Client: My target is a Rieske domain-containing protein from Actinomycetes, possibly just one domain: MSALPGPGIEPVKGRTWHRAGPLDRIPQDEGLVLGTVPRTSVFNCDGEVLCIDDTCTHEDYSLAEGWVEGCVVECTLHLAKFNLKTGAPVSPPATRAVATHPVATVGGDVYVALPVSYLVKSDLMKENSDGLA

My starting antibody Fv is: VH: EVQLVESGGGLVQPGGSLRLSCAASGFTITDVFMHWVRQAPGKGLEWVGLIYPKYSVTIYDPKFQDRATISADNSKNTAYLQMNSLRAEDTAVYYCARLDPKSKDYWGQGTLVTVSS VL: DIQMTQSPSSLSASVGDRVTITCRASRDLRKYINWYQQKPGKAPKVLIYYADSLGEGVPSRFSGSGSGTDYTLTISSLQPEDFATYYCLQLRRAQRTFGQGTKVEIK

Folding the sequences together gives this model.
């Protein structure tokens, strides 16, 4: 059994909490890719940390590289826009939501609750050269 | 082979309108972003706007927002630029293009619009 | 919007010279920048896409580099056919922005 990150953080059915890294590593105007499969990313939206699947549902592209304005991310290749809080498409060409994942911040560290089916690297905020290590 | 062919240029009086066409061949415009770019004589390239034809999603440079309309007819595989309230500074060669951040660009050869009394 | 400042506005160089042209963006482009060559009376032609990838059929004397807000186009050995105007274009967001252009004149 995985220990919970701290008081007031509850287990989430079908998910495991993982320490993603320091809150201050997350850029204000773009996402930070986490070392997971499927790929996920975190965003800092006005002090709230949000986690989504990183692959644009319109086309296979990294949303962490997208243009962030407010709590909306725009996929650079195809103008697909997603609400970061809900994962919902804002408008066409995006028509399917991206998955969101619960986030907790404890002592300046970010934790994410990922489905048990996700493969998770031991240091989530380290850049990955070839995949999970 | 991919080709883009602009048409509809010519002489227009100040205060008039233009409607330019961009006929595409070698690909279907429905699922790609079609861009309009212009260039006044002796000046640099200036982005006007884009359309994603499948959903008629348009984005414009703010300086054109109030008087430009980009549209498409998917059955004719053709994109359009309408501009109203033309002024002398709108004299330019108008290009249509496919612009991609990680792949090939395609440009038409342009059509000249001259705004003169 | 993202502002693009291209420099120099013009330059003169001799055949064989190394030429550099720079673009500075008001925001991080994450390498979403293309470089174009335009000869008089012709449509622009992509030279470099995604900051440093050579366009199809483009001679290897052209190269791109940079990151963040600062990007460079280099011509390692200028040839007579390289007389042209060069533009950068940011593609980081849907609202595209061209640099002002750099006219390269061959002495």
């Amino acid at each position: 059994m995985s220990a919970l990150p701290g008081p007031g953080i509850e287990p989430v059915k079908g998910r495991t909490w993982h320490r993603a890294g320091p809150l201050d590593r997350i850029p204000q105007d773009e996402g930070l890719v986490l070392g997971t499969v499927p790929r996920t990313s975190v965003f800092n939206c006005d002090g709230e940390v949000l986690c989504i699947d990183d692959t644009c549902t319109h086309e296979d592209y990294s949303l962490a590289e997208g243009w962030v304005e407010g709590c909306v991310v725009e996929c650079t290749l195809h103008l697909a826009k997603f609400n970061l809080k809900t994962g919902a498409p804002v408008s066409p060409p995006a028509t399917r939501a991206v998955a969101t994942h619960p986030v907790a911040t404890v002592g300046g560290d970010v934790y994410v609750a990922l489905p048990v089916s996700y493969l998770v690297k031991s240091d989530l905020m380290k850049e990955n050269s070839d995949g999970l290590a | 082979e991919v080709q883009l062919v602009e048409s509809g240029g010519g002489l227009v009086q100040p205060g008039g309108s233009l409607r330019l066409s961009c006929a595409a061949s070698g690909f279907t415009i429905t699922d790609v972003f079609m861009h309009w770019v212009r260039q006044a004589p002796g000046k640099g390239l200036e982005w006007v706007g884009l359309i994603y034809p499948k959903y008629s999603v348009t984005i414009y440079d703010p300086k054109f927002q109030d008087r430009a309309t980009i549209s498409a007819d998917n059955s004719k595989n053709t994109a359009y630029l309408q501009m109203n309230s033309l002024r002398a500074e709108d004299t330019a060669v108008y290009y249509c293009a496919r612009l991609d951040p990680k792949s090939k660009d395609y440009w038409g050869q342009g059509t000249l619009v001259t705004v003169s009394s | 919007d993202i502002q693009m400042t291209q420099s120099p506005s013009s330059l003169s160089a001799s055949v064989g010279d190394r030429v550099t042209i720079t673009c500075r963006a008001s925001r991080d482009l994450r390498k979403y920048i293309n470089w174009y060559q335009q000869k008089p009376g012709k449509a622009p032609k992509v030279l470099i896409y995604y900051a440093d990838s050579l366009g199809e059929g483009v001679p290897s004397r052209f190269s791109g580099s940079g990151s963040g807000t600062d990007y460079t186009l280099t011509i390692s050995s200028l040839q007579p056919e390289d007389f042209a105007t060069y533009y950068c274009l940011q593609l980081r967001r849907a609202q595209r922005t061209f640099g002002q252009g750099t006219k390269v004149e061959i002495k």

What is the site like?

Consultant: It combines acidic residues, including Glu30, Glu65 and Glu74, with Trp67 and loops bearing Leu77, His78, Leu79 and Pro93. All structures and outcomes here are computed, not measured. HC and LC mark the binder's heavy and light chains, each numbered sequentially; unmarked residues are the target's.

Client: HC Tyr52 touches Pro93, while LC Arg30 pairs with Glu30 and touches Glu65. Would binding be better or worse with leucine and lysine in their respective places?

Consultant: Better, by prediction, so this becomes the template. Leucine keeps Pro93; lysine keeps the salt bridge but leaves Glu65. Slimmer side chains may fit better, though neither substitution is isolated.

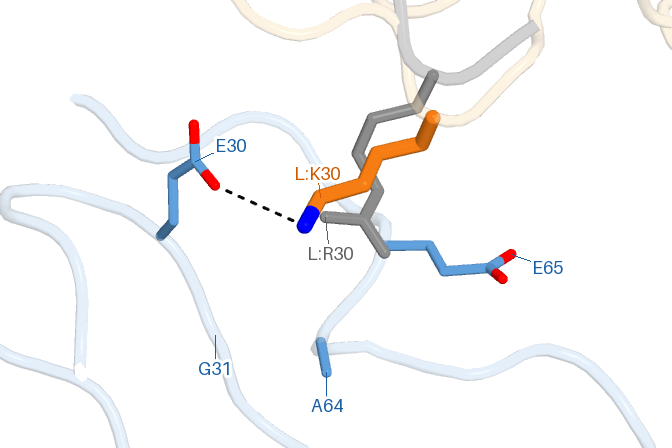
Lysine (orange) in place of LC Arg30 (gray), near the target's Glu30 and Glu65 (blue). The close-ups each come from a single predicted structure, whose polar contacts are dashed; only those that persist from model to model count as bonds in the text.

Client: HC Pro101 touches Leu77, and LC Lys30 pairs with Glu30. Would I regret ordering glycine and isoleucine in their respective places?

Consultant: Probably; predicted binding worsens. Glycine loses Leu77, and isoleucine trades the salt bridge for packing on Glu65. Lost charge or a floppier loop could be responsible.

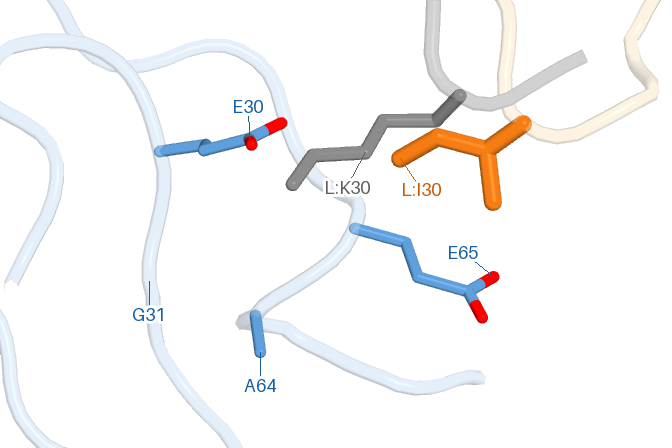
Isoleucine in place of LC Lys30, near Glu30 and Glu65.

Client: LC Arg27 and LC Arg92 touch Trp67, the latter also hydrogen-bonding to Glu65, Gly66 and Thr76. LC Leu91 grazes Thr76. What do histidines in place of both arginines, plus proline in place of the leucine, do to affinity?

Consultant: They reduce it sharply in the prediction, leaving no reliable pose. Lost hydrogen bonds or a proline-distorted loop are possible causes.

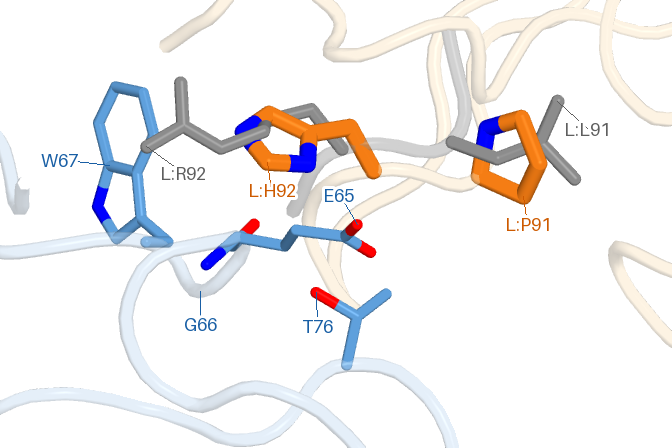
Histidine in place of LC Arg92 and proline in place of LC Leu91, near Glu65, Gly66, Trp67 and Thr76.

Client: HC Phe33 touches His78 and Leu79, HC Tyr55 touches Pro92 and Pro93, and LC Arg27 touches Trp67. Better or worse with isoleucine, tryptophan and glycine, respectively?

Consultant: Neither; it should be similar, and the template stays. Isoleucine keeps only Leu79, tryptophan covers the same prolines, and glycine loses contact. Gains and losses might cancel.

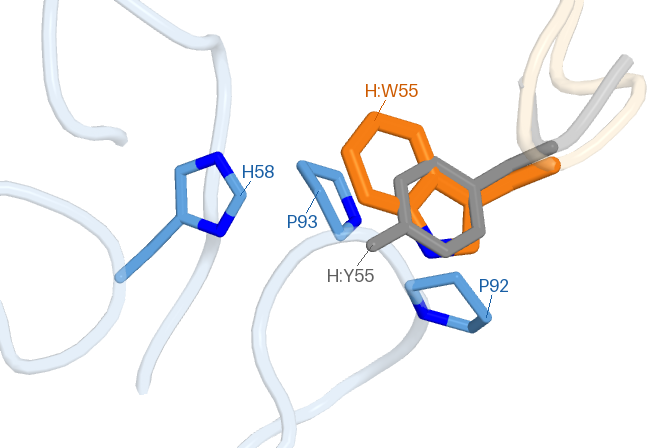
Tryptophan in place of HC Tyr55, near His58, Pro92 and Pro93.

Client: LC Leu91 grazes Thr76, and LC Ala94 touches Leu79 while its backbone bonds to Glu74. Would I regret asparagine and glycine there, respectively, plus tryptophan in place of HC Tyr55 against the prolines?

Consultant: No, predicted binding improves, and all three carry forward. Tryptophan adds Thr95, asparagine still grazes Thr76, and glycine keeps only the backbone bond. LC Arg27 and LC Arg92 now pair with Glu30, while LC Asp28 moves away from it. Better charge matching may explain the joint gain.

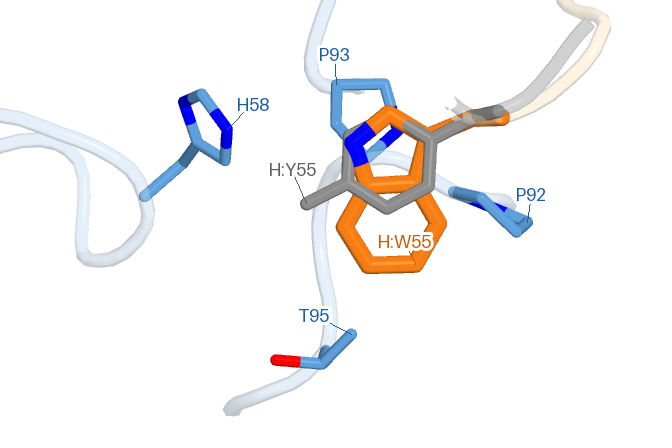
Tryptophan in place of HC Tyr55, near His58, Pro92, Pro93 and Thr95.

Client: HC Lys102 currently has no steady contact. What does leucine in its place do to affinity?

Consultant: Reduces it, as modelled. Leucine reaches Leu77, but LC Arg27 loses Glu30 and LC Asp28 approaches that like charge again. These shifts may outweigh the packing.

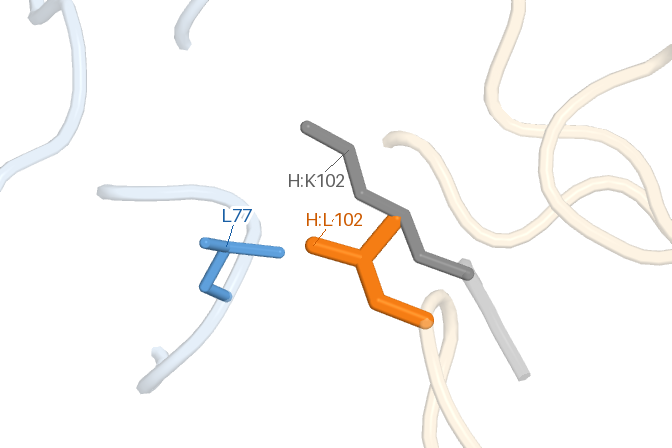
Leucine in place of HC Lys102, near Leu77.

Client: HC Phe33 touches Leu77, His78 and Leu79; LC Arg93 touches Trp67 and pairs with Glu69. Better or worse with tyrosine in place of each?

Consultant: Far worse, apparently: no dependable pose is predicted. The added hydroxyl at HC 33 could crowd the loop, or the lost salt bridge could matter.

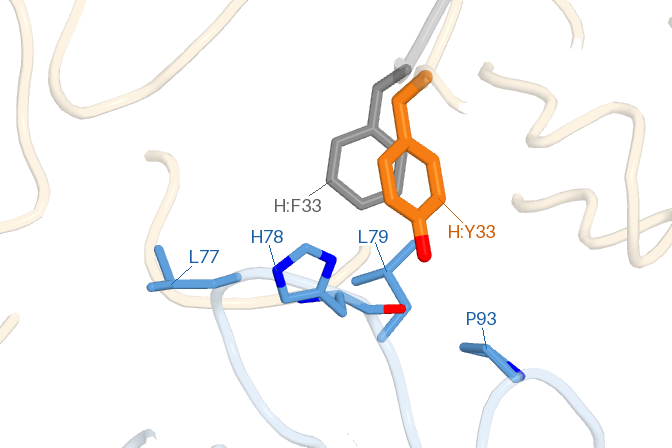
Tyrosine in place of HC Phe33, overlaid on the earlier pose near Leu77, His78 and Leu79.

Client: LC Ile33 makes no lasting contact. Would I regret leucine in its place?

Consultant: Not really; expected binding is about unchanged, so the template stands. Leucine makes no contact either, presumably why it matters little.

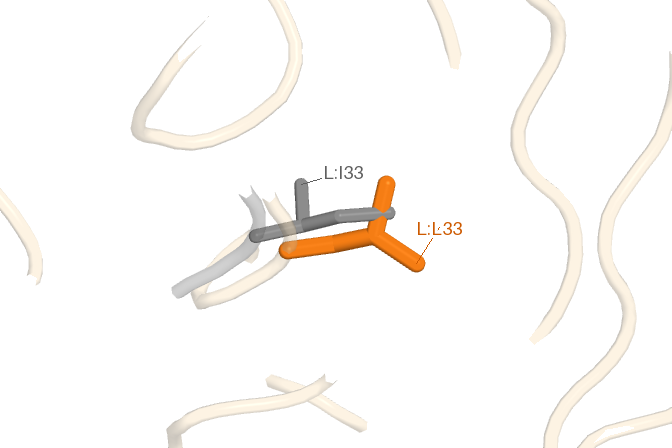
Leucine in place of LC Ile33, with no target residue nearby.

Client: Excuse the basic question, but what does leucine in place of HC Phe33, against Leu77, His78 and Leu79, do to affinity?

Consultant: Raises it, by prediction, giving a new template. Leucine keeps only Leu79, but HC Leu52 gains His78, the HC Asp31 backbone bonds to His78, and HC Trp55 reaches His58. Removing the ring probably lets these neighbours settle closer.

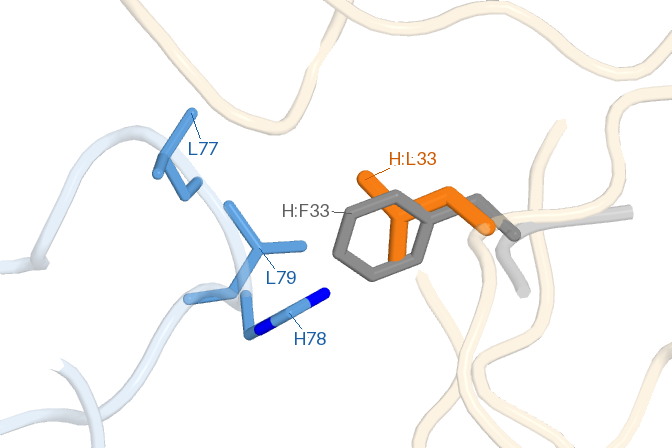
Leucine in place of HC Phe33, near Leu77, His78 and Leu79.

Client: LC Leu29 has no steady contact, LC Gly94 bonds to Glu74, and LC Arg96 brushes Leu79. Better or worse with valine, serine and lysine, respectively?

Consultant: Worse, the prediction suggests. Serine adds a hydrogen bond to Glu74, while valine and lysine hold no contact. The heavy chain loses His78 and His58, which may be the greater cost.

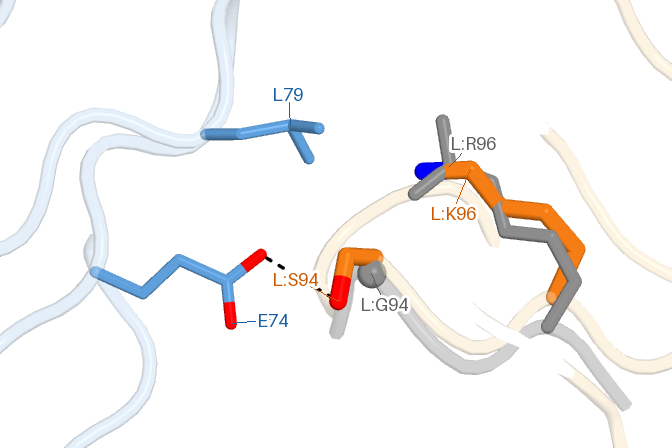
Serine in place of LC Gly94 and lysine in place of LC Arg96, near Glu74 and Leu79.

Client: HC Leu52 touches His78 and Pro93; LC Arg27 engages Glu30, Trp67 and the Asp29 backbone. Would I regret methionine and phenylalanine in their respective places?

Consultant: Probably; predicted binding gets much worse. Methionine trades His78 for Leu79, phenylalanine keeps only Trp67, and LC Asp28 nears Glu30. Losing arginine's polar contacts may hurt; it lacked them when glycine was tolerated there.

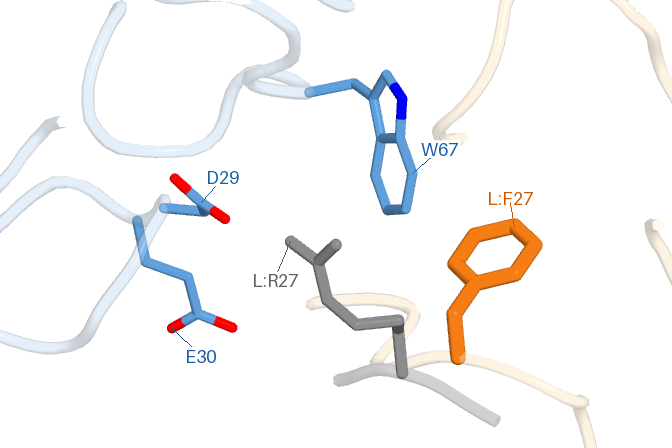
Phenylalanine in place of LC Arg27, near Asp29, Glu30 and Trp67.

Client: What does isoleucine in place of HC Leu52, against His78 and Pro93, do to affinity?

Consultant: Leaves it about the same, as computed, so leucine stays. Isoleucine also trades His78 for Leu79, and HC Asp31 loses its bond. That hints that the previous round's loss owed more to phenylalanine.

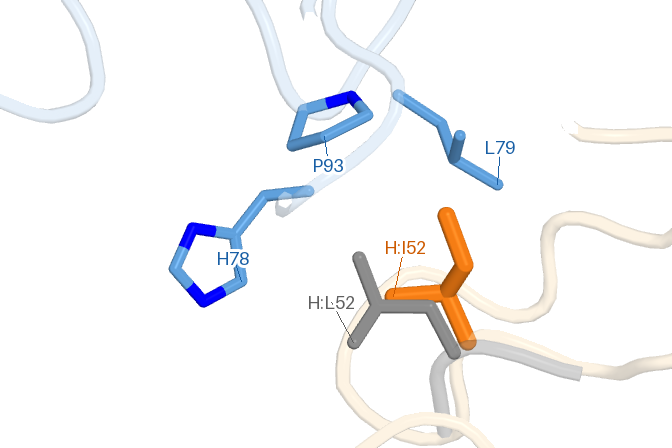
Isoleucine in place of HC Leu52, near His78, Leu79 and Pro93.

Client: HC Lys102 now touches Tyr61, and HC Lys104 has no steady contact. Better or worse with leucine and proline, respectively?

Consultant: Neither; it should be similar, and the template holds. Leucine touches Tyr61 and Leu77; proline stays clear. Leucine's earlier penalty may be offset by proline or the changed template.

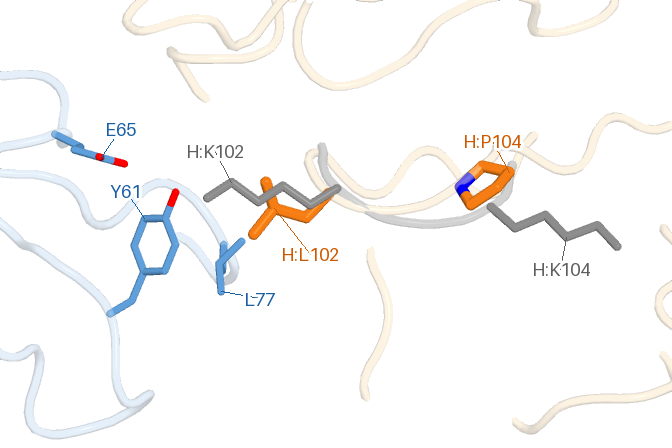
Leucine in place of HC Lys102 and proline in place of HC Lys104, near Tyr61, Glu65 and Leu77.

Client: LC Gly94 bonds through its backbone to Glu74. Would I regret lysine in its place?

Consultant: Probably; predicted binding falls steeply. Lysine presses against Glu74 and Leu79, loses the backbone bond and approaches Lys81. Crowding and charge repulsion are the likely causes.

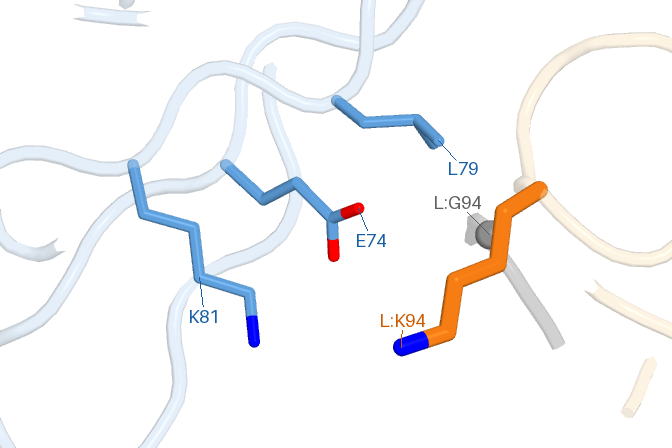
Lysine in place of LC Gly94, near Glu74, Leu79 and Lys81.

Client: Which design comes out best?

Consultant: The round nine template, with HC Leu33, Leu52 and Trp55, and LC Lys30, Asn91 and Gly94. It has a confidently modelled interface and is predicted to bind far better than the start: VH: EVQLVESGGGLVQPGGSLRLSCAASGFTITDVLMHWVRQAPGKGLEWVGLILPKWSVTIYDPKFQDRATISADNSKNTAYLQMNSLRAEDTAVYYCARLDPKSKDYWGQGTLVTVSS VL: DIQMTQSPSSLSASVGDRVTITCRASRDLKKYINWYQQKPGKAPKVLIYYADSLGEGVPSRFSGSGSGTDYTLTISSLQPEDFATYYCLQNRRGQRTFGQGTKVEIK

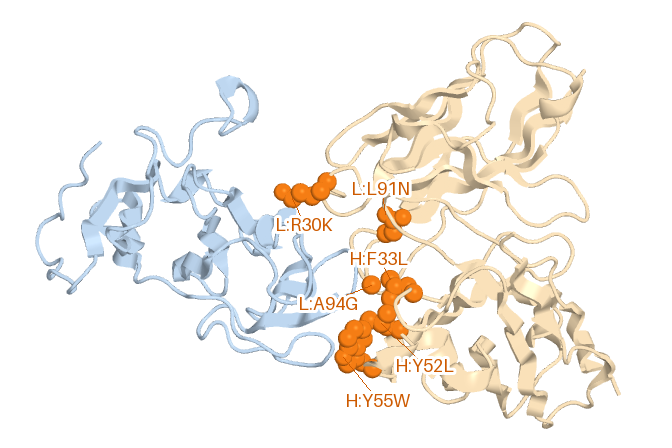
The final complex, with the target pale blue, the binder pale orange and changed side chains as orange spheres.

Client: So what does this target want?

Consultant: The predictions favor hydrophobic heavy-chain packing around His78, Leu79, Pro92 and Pro93: leucine over phenylalanine at HC 33, leucine or isoleucine at HC 52, and an aromatic at HC 55. They favor positive side chains at LC 27, 30, 92 and 93, facing Glu30 and Glu69, and a small residue at LC 94, whose backbone bonds to Glu74. Several of these preferences rest on combined substitutions. Avoid bulk and positive charge near Lys81, stripping those light-chain charges, and changes that draw LC Asp28 toward Glu30.